Researcher: The target is a TRL-like family protein from Leptospira, possibly one domain of it: MMISLYYKTNFPKFWTRNLTNKLILHRTLIFTAIACSFLSISCASSGFGTQGLLYEDQKISMMETGLSASKEGIACAKSYLGLLALGDASVESSQNNGNIREIASIELETYNFLGIYAKLCTITKGN

The starting binder is a nanobody, numbered sequentially along its chain: EVQLVESGGGVVQPGGSLRLSCVASRIISGYDIFAWYRQTPGNQRDWLATIRPSGSTNYADSVKGRFTVSRDNAKNTVYLQMNSLRPEDTALYYCRDYDDGYWGQGTLVTVSS

The predicted pose of the binder on its target:
Amino acid sequence: MMISLYYKTNFPKFWTRNLTNKLILHRTLIFTAIACSFLSISCASSGFGTQGLLYEDQKISMMETGLSASKEGIACAKSYLGLLALGDASVESSQNNGNIREIASIELETYNFLGIYAKLCTITKGN
Amino acid sequence: EVQLVESGGGVVQPGGSLRLSCVASRIISGYDIFAWYRQTPGNQRDWLATIRPSGSTNYADSVKGRFTVSRDNAKNTVYLQMNSLRPEDTALYYCRDYDDGYWGQGTLVTVSS
Repeated sequence: MMISLYYKTNFPKFWTRNLTNKLILHRTLIFTAIACSFLSISCASSGFGTQGLLYEDQKISMMETGLSASKEGIACAKSYLGLLALGDASVESSQNNGNIREIASIELETYNFLGIYAKLCTITKGN
Repeated sequence: EVQLVESGGGVVQPGGSLRLSCVASRIISGYDIFAWYRQTPGNQRDWLATIRPSGSTNYADSVKGRFTVSRDNAKNTVYLQMNSLRPEDTALYYCRDYDDGYWGQGTLVTVSS
């Protein structure tokens, strides 16, 4: 029986083409799953200010007392891939780092690099 | 992790200049914030200057106009240029990386006639 010869030129090629298409689809699904996994990875974020997905470098004023300042203290907390948040960005730590007894202002600085690394720094100025 | 090595300290006459260097032991990101401090015996470390990733700097009033902080990220080095030195600038000078909280070992600067 030569029914396969009737569609002869393409039955084996059609079968191998379907198998090749399944391999391409499987590879595409794997790449899509990998891409979706990267999209579901929580981006690193400071949690403050304007969100910059690719890059952040901003300053946010929190408080001013109207006093002049001669000293500065900084304390930072970091985020890695949005998975780990480490450090101490408290006002107390920033004061201690600058030996500040009288607060003139408190500011936040935020940094972000491609959502891989983010940083929040508390800047205390005072005397 | 990150270790900081200060250098460039020494003895200088009043009105003289010195440049201190602070070298990080590993590649650091361009997002690190560095500061310079100094300490006299029996006192806490006093903040002097900060340099931000942008290159933006801030100075304590006691050194403003005389000291300049700079950074070279390619060399993992932070500099403190000290001009118009005074006897009261005699101290042990430290650099600090705020990201990791590390201190260097310090470099002694003596300003005397």

Where does it sit?

Modeller: Mostly against the target's strands, where charged D57, E72, K78, E109 and K119 mix with I74, Y111, F113 and Y117. The binder's framework also reaches target N97 and N99. All structures and outcomes here are computed predictions about the interface, not measurements.

Researcher: The first trial is N58D+D99M. Binder N58, in CDR2, hydrogen-bonds to target E72. D99, in CDR3, hydrogen-bonds to target K78 and Y117 and salt-bridges K119.

Modeller: Predicted affinity falls sharply, and no reliable pose emerges. Plausibly, aspartate repels E72 while methionine forfeits the salt bridge.

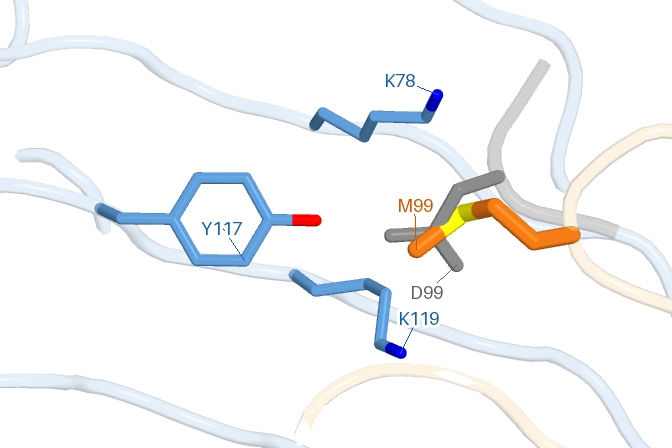
D99M is shown with target K78, Y117 and K119, with the old side chain gray, the new one orange and target residues blue. Each close-up shows one of several predicted models, with close polar atoms joined by dashes; only those that persist from model to model count as bonds in the text.

Researcher: What about I33Y+R52W+R96L? In CDR1, I33 rests against target Y111 and K119. R52 pairs with target E72 and E109, and R96 hydrogen-bonds to target N97.

Modeller: That is predicted to impair binding severely. The placement is uncertain, but losing both arginines' polar contacts could be costly.

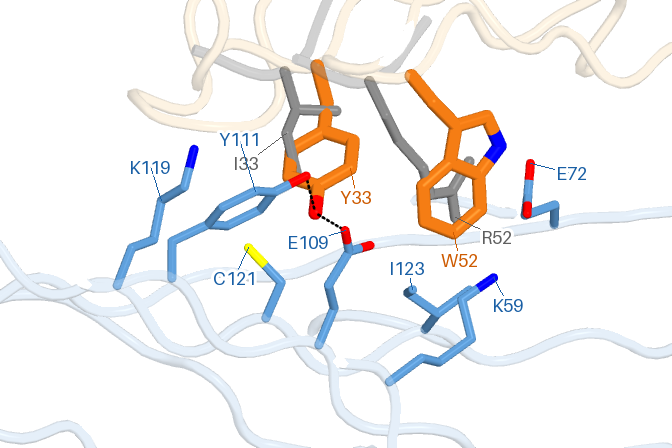
I33Y and R52W are shown with target E72, E109, Y111 and K119.

Researcher: And I33T+F34L+N58S? I33 and N58 have the contacts described, while F34 has no consistent partner.

Modeller: Predicted affinity falls. T33 only grazes target I74 and K119, L34 stays uninvolved, and S58 keeps the bond to target E72. Reduced nonpolar contact at 33 may be responsible.

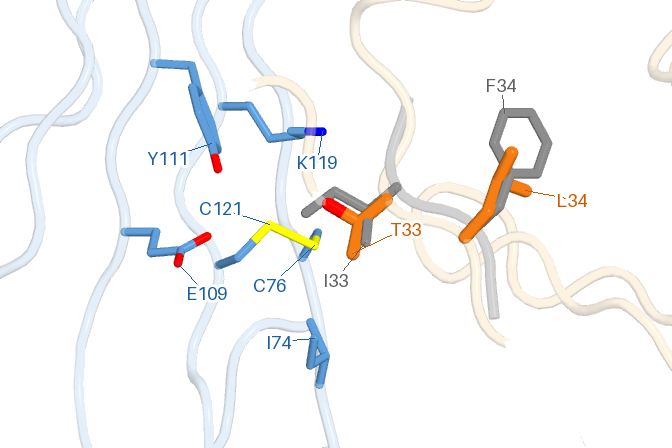
I33T and F34L are shown with target I74, Y111 and K119.

Researcher: Next is R52K+P53G+D99Y+D100S. Besides the charge pairs at 52 and 99, this involves P53, against target Y111, and D100, salt-bridged to target K78.

Modeller: Predicted binding is far weaker, with no dependable pose. Removing both acids facing the target's lysines may matter, though four swaps blur the cause.

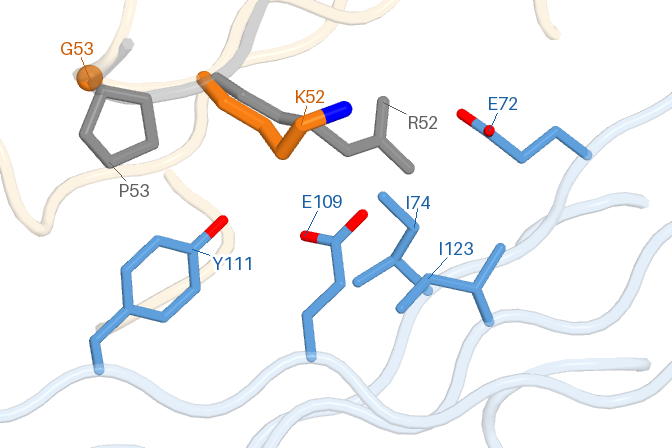
R52K and P53G are overlaid on the parent's pose with target E72, E109 and Y111.

Researcher: How does I33T+T50P fare? I33 meets target Y111 and K119, and T50 hydrogen-bonds to target E72.

Modeller: It is predicted to impair binding greatly. The model cannot place it with confidence; proline may distort the binder's strand.

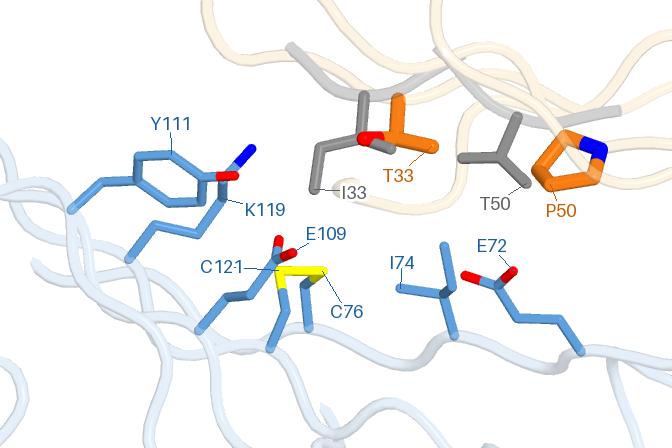
I33T and T50P are shown with target E72, Y111 and K119.

Researcher: Take Y31D+Y98N+D100E. Y31 lies against target F113, with a backbone bond to K119. Y98 touches target I74, and D100 pairs with target K78.

Modeller: Predicted affinity drops. D31 keeps the backbone bond but trades target F113 for Y117, while N98 and E100 keep their partners. Binder D99 exchanges its backbone bond to target K78 for a salt bridge. Losing two aromatic rings may cost packing.

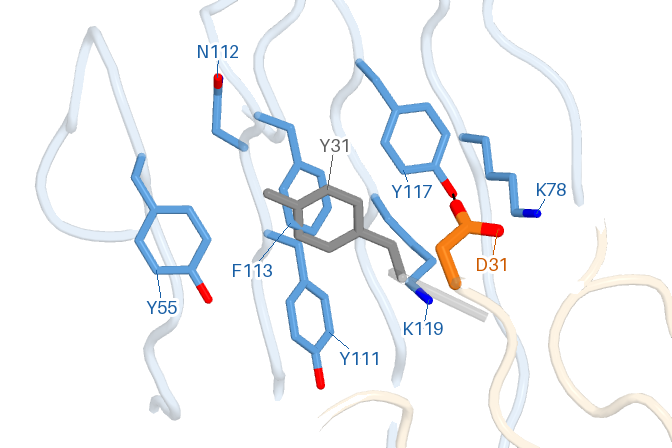
Y31D is shown with target F113, Y117 and K119.

Researcher: What of Y31R+N58D+D99N? The old residues contact target F113, E72 and the two lysines, respectively.

Modeller: Predicted affinity plunges, and the pose is unresolved. Each swap could worsen the charge match: arginine near target K119, aspartate beside E72, and no acid at 99.

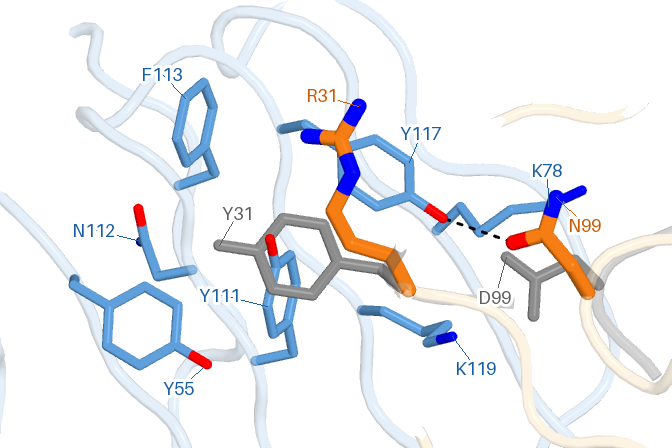
D99N and Y31R are shown with target K78, F113 and K119.

Researcher: And Y31F+I33V, at the residues touching target F113, Y111 and K119?

Modeller: The pair is predicted to impair binding. F31 keeps its contacts and adds target Y117, but V33 leaves Y111 and K119 for I74. Valine may fill the space less well, or the missing hydroxyl may count.

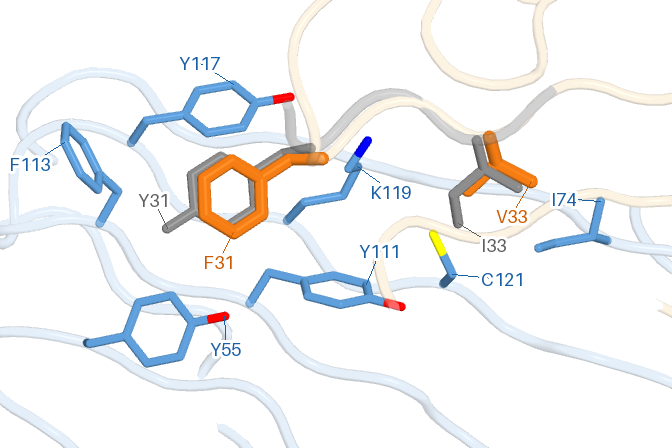
Y31F and I33V are shown with target I74, F113 and Y117.

Researcher: Now D32W+N58S. D32, in CDR1, just brushes target K119, and N58 bonds to target E72.

Modeller: This is predicted to improve binding greatly and becomes the parent. W32 settles against target Y117, S58 retains its hydrogen bond, and binder P53 gains target F113. The broad tryptophan ring probably adds buried surface, although neither swap appears alone.

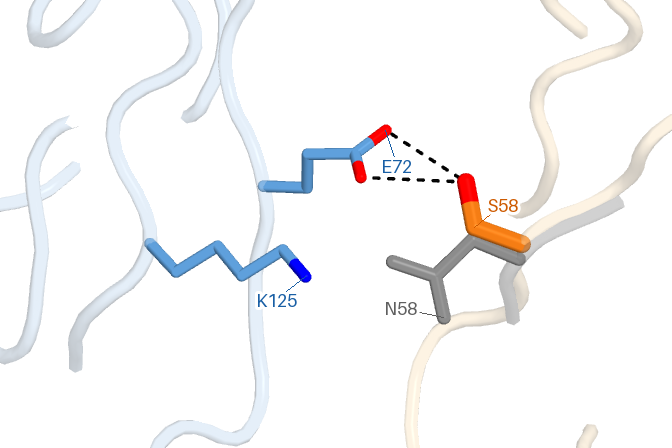
N58S is shown with target E72 and K125.

Researcher: On that parent, what does T50A+S56K+Y98I do? T50 bonds to target E72, S56 has no regular partner, and Y98 touches target I74.

Modeller: Predicted affinity rises, so all three carry forward. A50 gives up the hydrogen bond, K56 finds no lasting contact, and I98 stays on target I74. Binder I33 shifts from target Y111 to I74. Better nonpolar fit there is possible, but the contacts don't settle it.

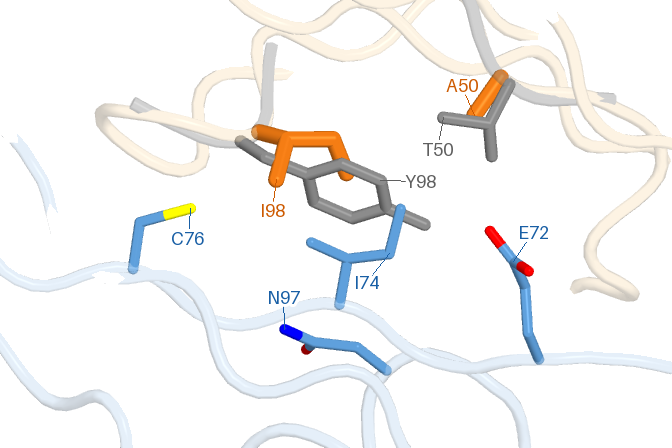
Y98I and T50A are shown with target E72 and I74.

Researcher: Then S29V+G30E+F34L+S54R? The three CDR1 residues have no stable contacts, and S54, in CDR2, skims target D57.

Modeller: The set is predicted to improve binding and becomes the parent. Binder R54 and K56 both now salt-bridge target D57, while the CDR1 swaps make no steady contact. Charge pairing is the likeliest explanation.

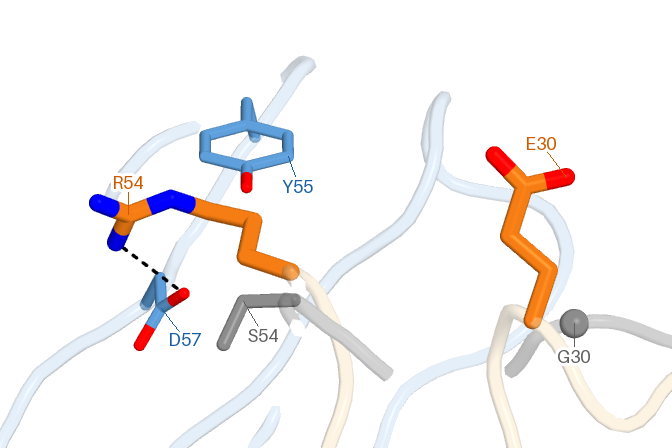
S54R and G30E are shown with target Y55 and D57.

Researcher: Consider Y31K+A50Q+R54Y. Y31 sits on target F113, A50 lightly touches target E72 and I74, and R54 pairs with target D57.

Modeller: Predicted affinity declines. K31 touches target F113 and Y117, Q50 bonds to E72, and Y54 spreads over Y55, D57, Y111 and F113. The extra contacts may not repay the lost salt bridge.

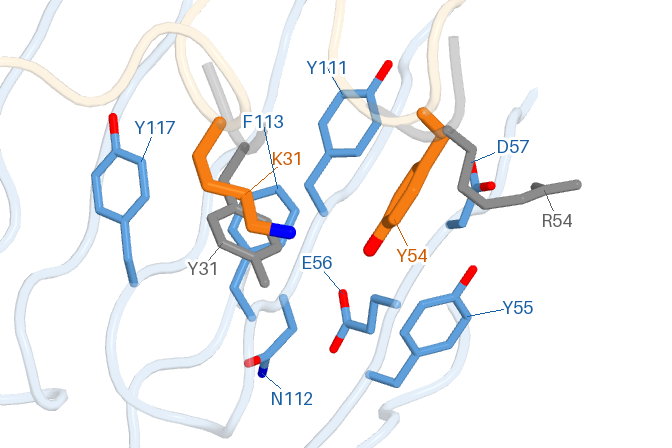
R54Y and Y31K are shown with target Y55, D57 and F113.

Researcher: What about P53Y+S58T? P53 nestles against target Y111 and F113, and S58 bonds to target E72.

Modeller: Predicted affinity falls steeply. Both keep their partners, and Y53 adds target Y55, so the contacts don't explain it. Proline may help shape CDR2.

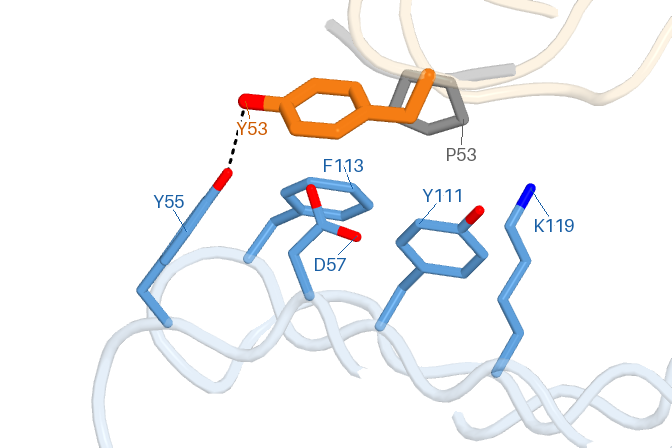
P53Y is shown with target Y55, Y111 and F113.

Researcher: And W32Y+I33N+A50T? W32 rests on target Y117 and I33 on target I74, while A50 is at the edge of contact.

Modeller: They are predicted to impair binding heavily. Y32 and T50 make no steady contact, N33 only grazes the target, and binder Y31 loses target F113. CDR1's nonpolar packing seems to unravel.

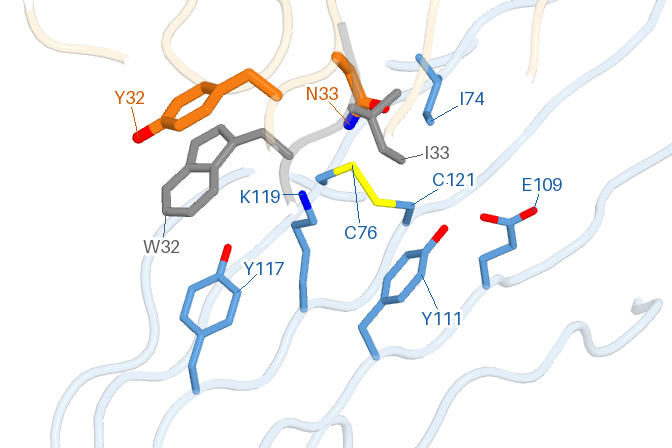
I33N and W32Y are shown with target I74, Y117 and K119.

Researcher: How about Y31V+W32Y+K56N+D99Y? Y31 and W32 lie on target F113 and Y117, while K56 and D99 salt-bridge target D57 and K119.

Modeller: Predicted affinity drops drastically, without a trustworthy pose. Removing two charge pairs while shrinking two aromatics could explain it.

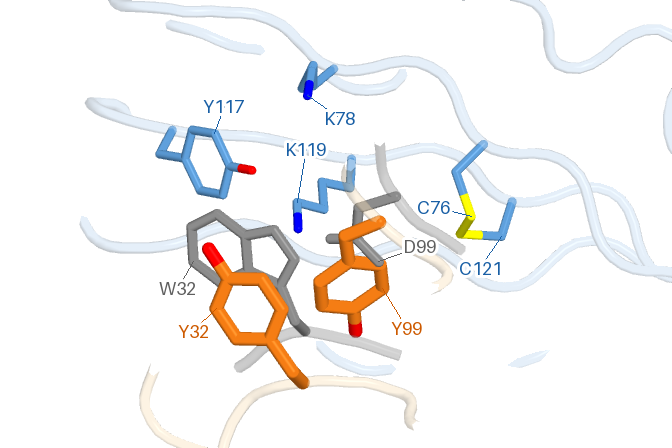
D99Y and W32Y are shown with target K78, Y117 and K119.

Researcher: What happens with W32R+I33L+P53L+K56R? In order, the old residues meet target Y117, I74, the Y111 and F113 pair, and D57.

Modeller: Predicted binding weakens greatly. R32 sits near target K78, probably repelling it. L33 keeps target I74, but L53 loses F113. R56 pairs with target D57 and E109, while binder R52 loses its bridge to E72.

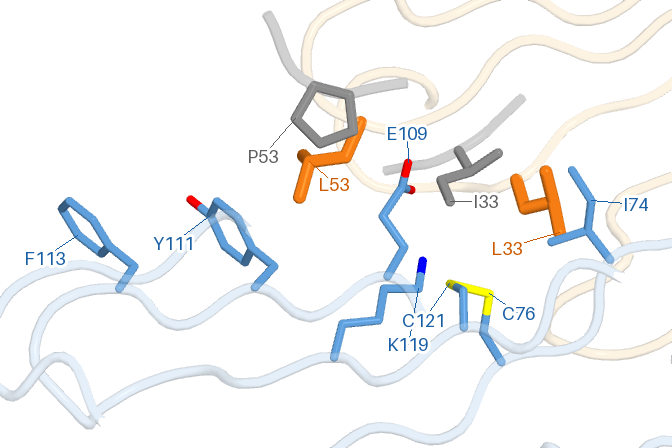
I33L and P53L are shown with target I74, Y111 and F113.

Researcher: Which design is best overall?

Modeller: The one carrying S29V+G30E+D32W+F34L+T50A+S54R+S56K+N58S+Y98I, with a confidently modelled interface and far stronger predicted binding than the start: EVQLVESGGGVVQPGGSLRLSCVASRIIVEYWILAWYRQTPGNQRDWLAAIRPRGKTSYADSVKGRFTVSRDNAKNTVYLQMNSLRPEDTALYYCRDIDDGYWGQGTLVTVSS

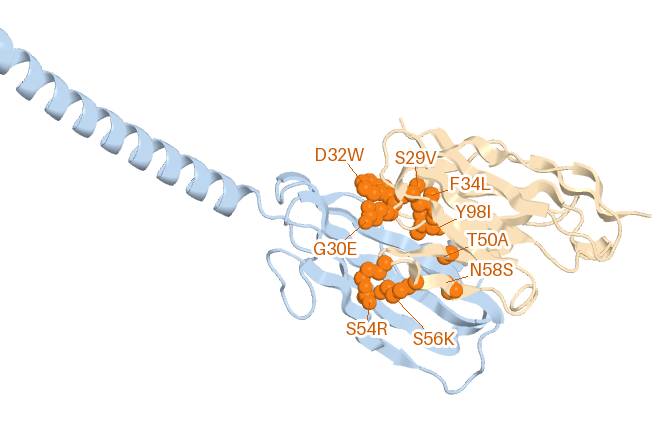
The whole final complex is shown, with the target pale blue, the binder pale orange and changed side chains as orange spheres.

Researcher: So what does this target want?

Modeller: The predictions favor nonpolar packing flanked by matched charges. Binder Y31, W32 and P53 cover the target's F113, Y117 and Y111, while isoleucines at 33 and 98 meet its I74. Basic side chains suit 52, facing target E72 and E109, and 54 and 56, facing D57. Acids at 99 and 100 suit target K119 and K78. Small residues serve at 50 and 58, with serine 58 bonding to target E72.

The predictions disfavor removing the acid at 99, placing an acid at 58 or arginine at 32, making 33 polar, and replacing P53. Because the swaps come in groups, these preferences remain inferences, and more contacts alone do not ensure better predicted binding.